Biochemist: The target is a ProQ/FINO family protein from Halorhodospira, with this sequence: MTSNKQIRREQQREQIKAARQWLAERFPAVFDEGGIPLAIGAHQQAHDAAAADPEAPPHWAIQTAFRRWVNHPRYWEGLAAKRTRRNLDGSEAGEVTDEQAKRAVKQLKEHRRQQAAKRKQQGGQQQSSEKTHQATEKVGRTGRPVLTLKGKRRQRRQGDGTQ

The starting nanobody, numbered sequentially along its chain, is: QVKLEESGGGSVQTGGSLRLTCAASGRPLFFWNMGWFRQAPGKEREFVSGINSDGSSTGYADSVKGRFTISRDNAKNTVDLQMNSLKPEDTAIYYCAAIDMLLLEWSEKSFAYWGQGTQVTVSS

Computed backbone of the complex, before any changes:
């Protein structure tokens, strides 16, 4: 018998999947192939479109899908390449600065290190999870360390991690 | 439009504690990295603490490490700064500020929204 907690998690995963599909259908200019930097404030554009659409998925699911889209190496590659930022309708909306591109390059390097360490740990017979986080290292001025990989898989849930 | 309002400031003796709260209205804080800054009389405004949009990463200025803790509650649309072991040099106006997570930076000039500030005074 499936627990109430498992039913909620399954419903949430389906709502996030529906929200990702809604973003791609509603904003195909930027949510199709990836790698297109978004306008500053683009999350507000998505929020406003959802508020005007009675068939939109729940706002929390759209917000989660949007956040996952922009926190992905494919998106960071677009920033690193300094591609033009675009509004969700595809129109041009400014540029990625050199400082922002450099930060995206650092984020990509850290992601690659984490993936290499995860493969080495799995080849050493384990499953682990340690991400904490996916978390981490967006706080630039503080000098806080990037999240270290932990030796346990748990940490990371892989709901839709593959692109 | 994000509107930020700080509360919880006041006067306290050295060694005391205060908890500041930044409440946001208008838009959810879900896509915003949040920071606390402070400005003492006659000094430039300085970074105190920051927290990323999902709360998974935090940062602190060296002068407050171990004494201050930042947290956020996206369901309540708030960010808190717990300040323990307060010292007279912590006396300042404390500001809450928000920066778009899409910027991938934390420069003070890139923070788009600022609260009006709340006074914290620590007496000896």
């Amino acid at each position: 018998m499936t627990s109430n907690k498992q039913i909620r998690r399954e419903q949430q995963r389906e709502q996030i999947k529906a929200a990702r599909q809604w973003l791609a259908e509603r904003f195909p200019a930027v949510f199709d192939e990836g790698g297109i930097p978004l306008a500053i404030g683009a999350h507000q554009q998505a929020h406003d479109a959802a508020a005007a659409d009675p068939e939109a998925p729940p706002h929390w699911a759209i917000q989660t899908a949007f956040r996952r889209w922009v926190n992905h190496p494919r998106y960071w590659e677009g920033l690193a390449a300094k591609r033009t930022r675009r509004n969700l309708d595809g129109s041009e909306a400014g540029e990625v600065t050199d400082e922002q591109a450099k930060r995206a390059v650092k984020q990509l390097k850290e992601h690659r290190r984490q993936q290499a360490a995860k493969r080495k740990q799995q080849g050493g017979q384990q499953q682990s999870s340690e991400k904490t986080h996916q978390a981490t290292e967006k706080v630039g001025r503080t000098g806080r360390p990037v999240l270290t990989l932990k030796g346990k898989r748990r940490q990371r849930r892989q709901g839709d991690g593959t692109q | 439009q994000v509107k930020l309002e700080e509360s919880g400031g006041g006067s306290v003796q050295t060694g005391g504690s205060l908890r500041l709260t930044c409440a946001a209205s208008g838009r959810p804080l879900f896509f915003w990295n949040m920071g606390w800054f402070r400005q003492a009389p006659g000094k430039e405004r300085e970074f105190v603490s920051g927290i990323n949009s999902d709360g998974s990463s935090t940062g602190y200025a060296d002068s407050v490490k171990g004494r201050f803790t930042i947290s956020r509650d996206n369901a309540k649309n708030t960010v808190d700064l717990q300040m323990n072991s307060l010292k007279p040099e912590d006396t300042a106006i404390y500001y809450c500020a928000a920066i778009d997570m899409l910027l991938l930076e934390w420069s003070e000039k890139s923070f788009a929204y600022w609260g009006q500030g709340t006074q914290v005074t620590v007496s000896s």

Structural biologist: All structures here are computed, so every effect on binding is a prediction rather than a measurement.

Biochemist: What do the binder edits p.Phe30Tyr and p.Leu102Lys together mean for target engagement?

Structural biologist: Weaker engagement is predicted. In the starting parent, Phe30 of CDR1 lies against target Gln63, Thr64 and Arg67, and Leu102 of CDR3 against target Val70. The candidate cannot be placed reliably. A charge beside valine may be costly, but either edit could be responsible.

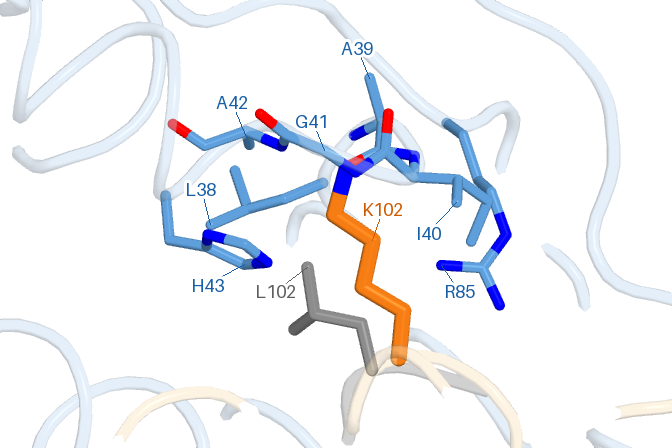
The p.Leu102Lys edit on the parent's pose, with the old side chain gray, the new orange, and target residues including Ile40 and His43 blue. Dashes in these pictures mark polar contacts in a single prediction; only those that persist from model to model count as bonds in the text.

Biochemist: Is binding lost with p.Asp100Thr?

Structural biologist: Yes, predicted binding declines sharply. Asp100 in CDR3 touches target Ile40 and hydrogen-bonds to target His43 and the Gly41 backbone. With threonine, no dependable pose emerges, suggesting that a short hydroxyl side chain cannot replace the carboxylate.

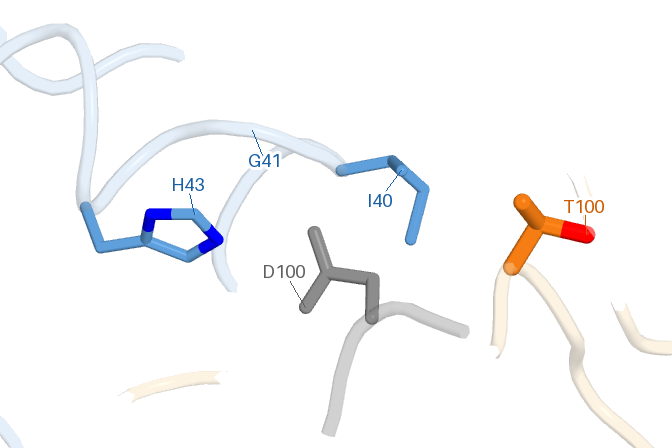
The p.Asp100Thr edit on the parent's pose, with target Ile40, Gly41 and His43.

Biochemist: Does p.Thr58Ile make this a weaker binder?

Structural biologist: No, predicted binding is essentially unchanged, and the parent stays. Neither side chain at this CDR2 position holds a lasting contact, although the binder shifts and its Leu102 gains a backbone hydrogen bond to target Arg85.

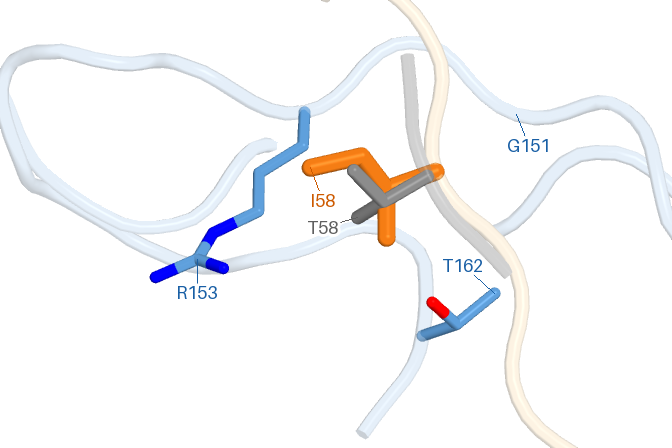
The p.Thr58Ile edit on the new pose, with target Gly151 and Arg153.

Biochemist: Is p.Trp106Leu expected to keep, gain or lose binding?

Structural biologist: It is expected to lose binding. The candidate has no trustworthy pose, yet Trp106 in CDR3 has no consistent target partner in the parent, so contacts don't explain the loss.

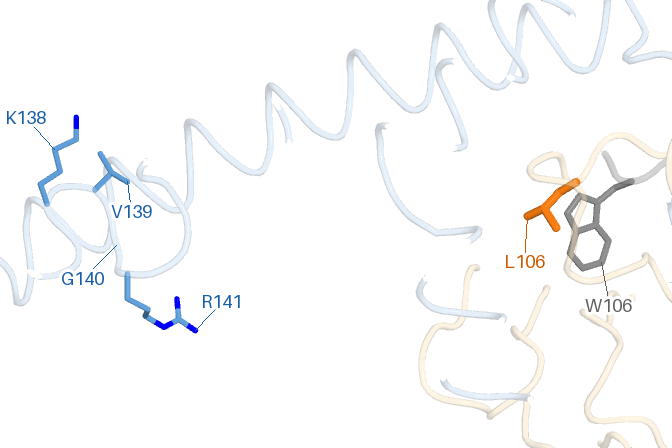
The p.Trp106Leu edit, with target Lys138 through Arg141.

Biochemist: Is it fair to say p.Leu102Phe outperforms the parent?

Structural biologist: No, it is predicted to underperform. The binder's leucine meets target Val70, whereas phenylalanine leaves the pose uncertain. Taken with the earlier lysine candidate, this may reflect a preference for a modest aliphatic side chain.

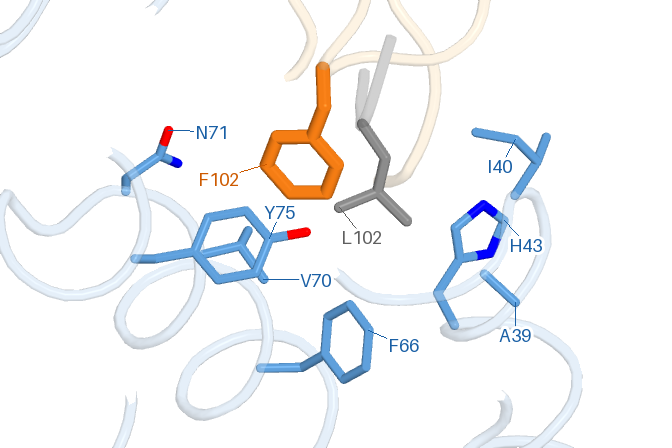
The p.Leu102Phe edit on the parent's pose, with target Ile40, Phe66 and Val70.

Biochemist: Predict the consequence of p.Ser107Lys.

Structural biologist: Modelled engagement is stronger, and this becomes the parent. Ser107 in CDR3 has no stable contact, while lysine grazes target Glu99, plausibly through charge attraction. As the pose moves, binder Met101 gains target Phe66 and Val70, and binder Leu102 makes a backbone hydrogen bond to target Arg85. Target His43 loses its contact with binder Trp32 and its hydrogen bond with binder Asp100.

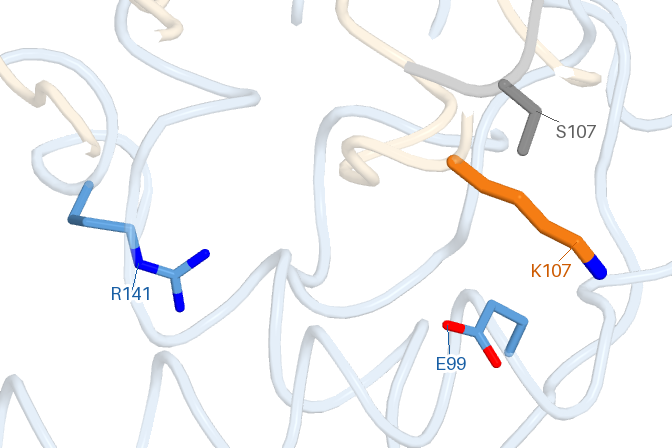
The p.Ser107Lys edit, with target Glu99 and Arg141.

Biochemist: Is binding lost with p.Phe30Asp plus p.Asn52Thr?

Structural biologist: Yes, predicted binding declines. Binder Phe30 covers target Gln63, Thr64 and Arg67, while aspartate keeps only Gln63 and adds a backbone hydrogen bond to Arg67. The CDR2 edit removes a faint contact with target Asn71. Losing aromatic surface may matter, but the edits aren't separated.

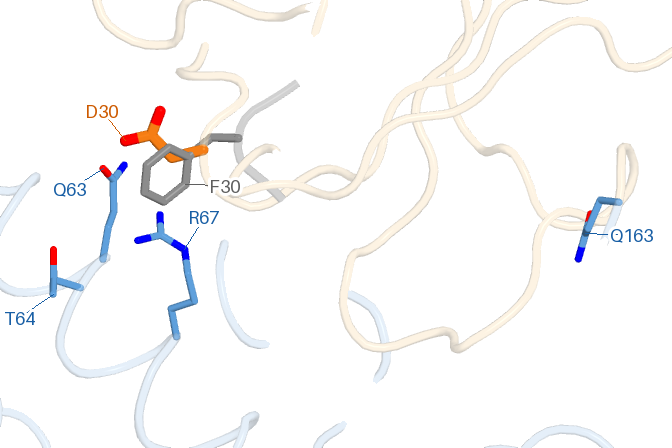
The p.Phe30Asp edit, with target Gln63, Thr64 and Arg67.

Biochemist: Does p.Leu104Lys weaken the binder?

Structural biologist: No, computed binding is about the same, so the parent stays. Leu104 in CDR3 rests against target Leu79, Arg103 and Ala104. Lysine instead hydrogen-bonds to target Asn71 and, through the backbone, Arg103, apparently an even trade of packing for polar contacts.

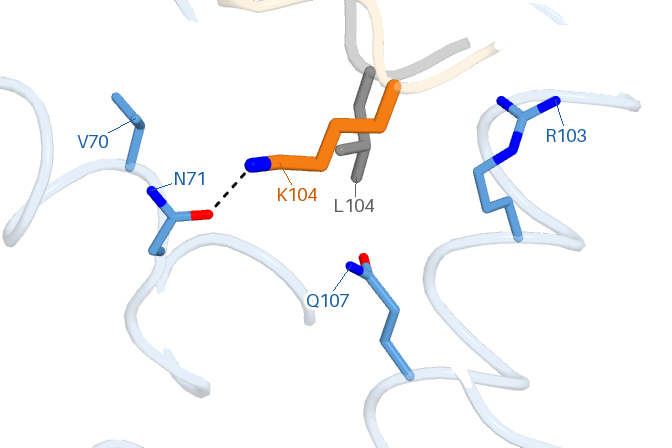
The p.Leu104Lys edit on the new pose, with target Asn71 and Arg103.

Biochemist: Should p.Asp100Leu with p.Met101Leu keep, gain or lose binding?

Structural biologist: A large loss is expected. In the parent, Asp100 touches target Ile40, and Met101 fits against target Phe66, Arg67 and Val70. The candidate finds no convincing pose. Both candidates lacking Asp100 fare badly, which points to its carboxylate, though replacing the flexible methionine may contribute.

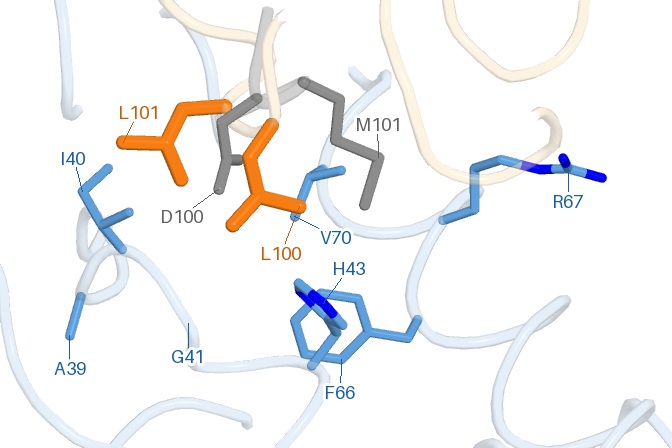
The p.Asp100Leu and p.Met101Leu edits on the parent's pose, with target Ile40, Phe66 and Val70.

Biochemist: Does p.Lys107Arg outperform the parent?

Structural biologist: No, predicted performance is on par, and lysine stays. Binder Arg107 brushes target Thr97 instead of Glu99. Both side chains are long and positive, which may be all this position needs.

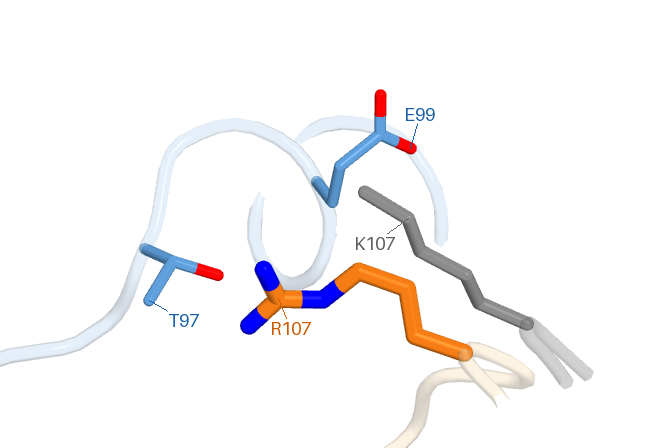
The p.Lys107Arg edit, with target Thr97 and Glu99.

Biochemist: What does p.Leu104Glu do to engagement?

Structural biologist: Little change is predicted, and the edit isn't kept. In a shifted pose, glutamate gives up leucine's packing, makes a backbone hydrogen bond to target Arg103 and leans on target Arg144. Binder position 104 seems to tolerate either charge.

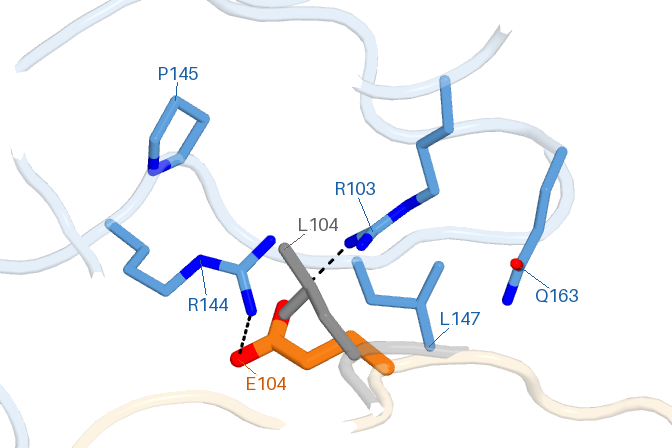
The p.Leu104Glu edit on the new pose, with target Arg103 and Arg144.

Biochemist: Is binding lost with p.Phe30Tyr and p.Trp32Tyr?

Structural biologist: Yes, modelled binding declines. Binder Tyr30 touches target Gln63 and makes a backbone hydrogen bond to it, but loses target Thr64 and Arg67. Binder position 32 has no persistent contact before or after. Every candidate replacing Phe30 does worse, though always alongside another edit.

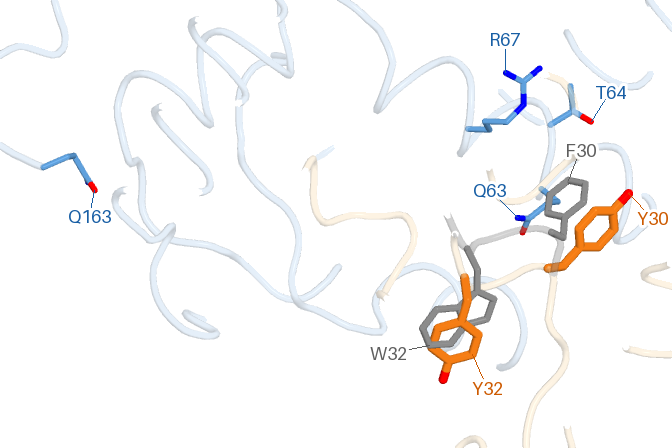
The p.Phe30Tyr and p.Trp32Tyr edits, with target Gln63, Thr64 and Arg67.

Biochemist: Does p.Leu104Phe make a weaker binder?

Structural biologist: No, predicted binding holds level, and the parent stays. Phenylalanine keeps target Arg103, adding a backbone hydrogen bond, but leaves target Leu79 and Ala104. That nonpolar packing again looks dispensable.

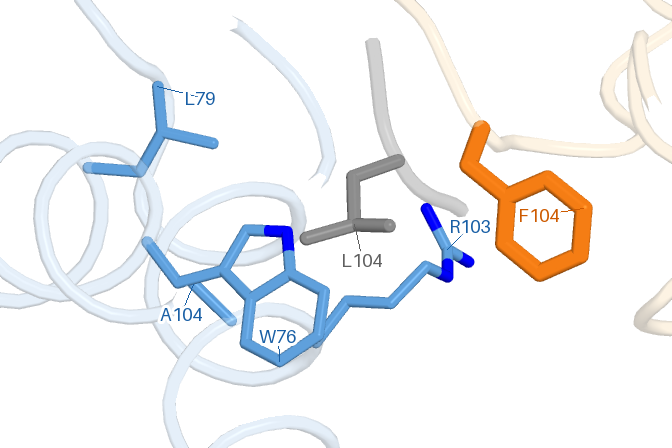
The p.Leu104Phe edit, with target Leu79, Arg103 and Ala104.

Biochemist: Is p.Ser53Asp likely to keep, gain or lose binding?

Structural biologist: It is expected to gain, and becomes the parent. Ser53 in CDR2 touches target Arg67 and makes a backbone hydrogen bond to it. Aspartate forms a salt bridge with that arginine and a hydrogen bond to target Gln63, so complementary charge probably helps. The pose also moves, pairing binder Arg27 with target Asp48 and drawing binder Phe30 off target Arg67.

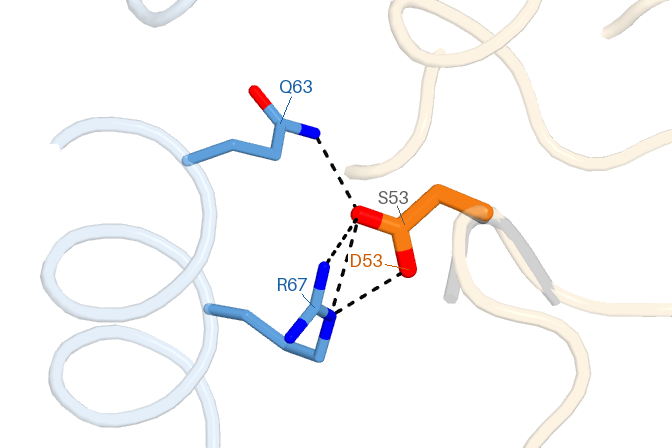
The p.Ser53Asp edit on the new pose, with target Gln63 and Arg67.

Biochemist: Would you say p.Phe31Asp with p.Leu104Lys outperforms the parent?

Structural biologist: Yes, it is predicted to, and both edits carry forward. Phe31 in CDR1 sits against target His43, Gln44 and His47. Aspartate trades Gln44 for target Gln63 and adds a hydrogen bond to His43. Binder Lys104 hydrogen-bonds to target Asn71, and in the shifted pose binder Trp32 and Asp100 rejoin target His43. Lysine alone is neutral in an earlier parent, which hints at Asp31 without isolating it.

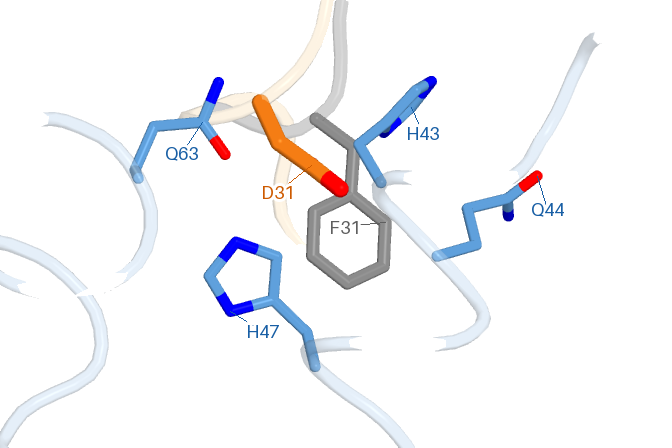
The p.Phe31Asp edit on the new pose, with target His43, His47 and Gln63.

Biochemist: Predict the effect of p.Ser56Leu with p.Trp106Phe.

Structural biologist: Computed engagement is stronger, making this the parent. Ser56 in CDR2 has no regular partner, while leucine just reaches target Arg144. Binder Trp106 now lies on target Val146 and Leu147, and phenylalanine retains only Leu147 as the pose adjusts. These contacts don't explain the gain, and neither edit can claim it alone.

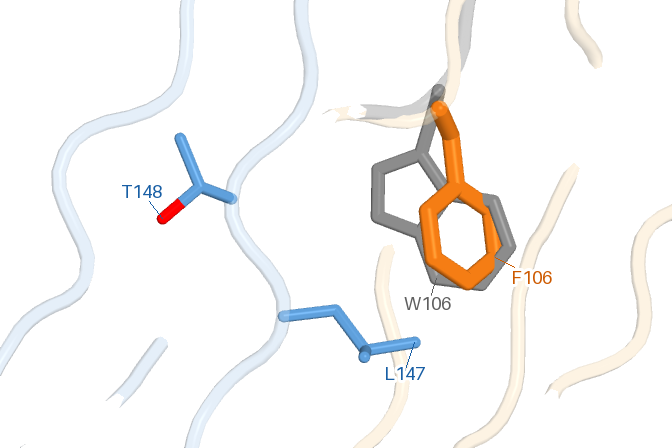
The p.Trp106Phe edit on the new pose, with target Leu147 and Thr148.

Biochemist: Is binding lost with p.Ser57Leu?

Structural biologist: No, predicted binding is preserved, but the edit isn't kept. Ser57 in CDR2 skims target Pro145 and Leu147, while leucine settles against target Leu147, Thr148 and Leu149. Binder Leu56 and Thr58 also pair backbones with target Lys150 and Thr148, respectively. The added contact brings no evident benefit.

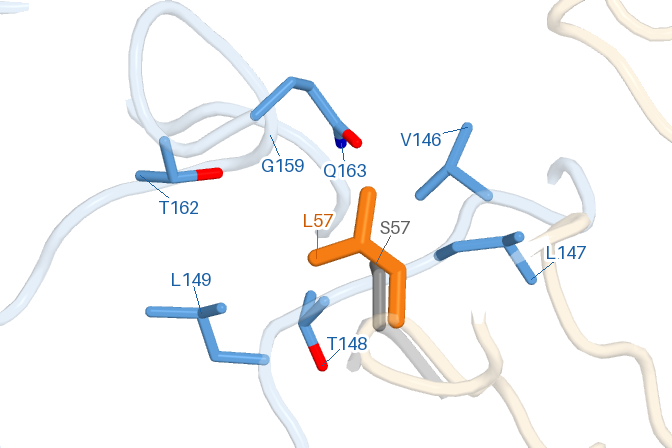
The p.Ser57Leu edit, with target Val146 through Leu149.

Biochemist: Which design is best overall?

Structural biologist: The one combining p.Phe31Asp, p.Ser53Asp, p.Ser56Leu, p.Leu104Lys, p.Trp106Phe and p.Ser107Lys. It is predicted to bind far better than the start, with a confidently modelled interface. Its sequence is: QVKLEESGGGSVQTGGSLRLTCAASGRPLFDWNMGWFRQAPGKEREFVSGINDDGLSTGYADSVKGRFTISRDNAKNTVDLQMNSLKPEDTAIYYCAAIDMLLKEFKEKSFAYWGQGTQVTVSS

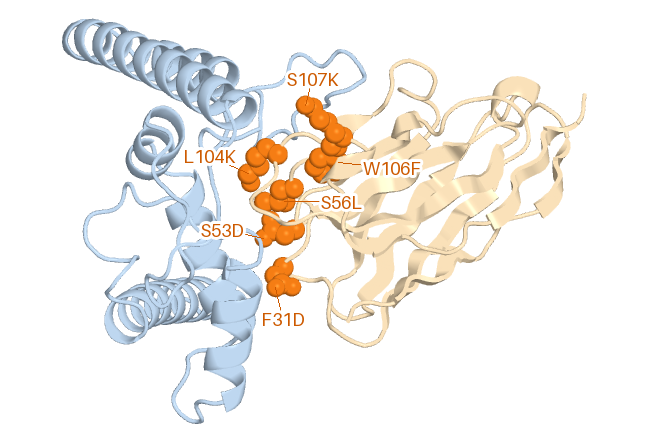
The final complex, with the target pale blue, the binder pale orange and side chains differing from the start as orange spheres.

Biochemist: What does this target want from a binder?

Structural biologist: The predictions favor well-placed carboxylates beside a nonpolar core. Binder Asp100 hydrogen-bonds to target His43 and the Gly41 backbone, binder Asp31 engages the same histidine, and binder Asp53 and Asp54 form salt bridges with target Arg67. Binder Met101, Leu102 and Leu103 together cover target Leu38, Ile40, Phe66 and Val70.

Around that core, they favor aromatic rings at binder position 30, against target His47, His59 and Gln63, and at binder position 106, against target Leu147. Positive side chains suit the acidic spots, with binder Arg27 meeting target Asp48 and binder Lys107 meeting target Glu99.

In the binder, the predictions argue most strongly against replacing Asp100. They also disfavor phenylalanine at 102 and leucine at 106 and, from paired edits only, lysine at 102 and replacing Phe30. Position 104 accepts varied chemistry, and the larger nonpolar side chains tried at 57 and 58 offer no clear predicted gain.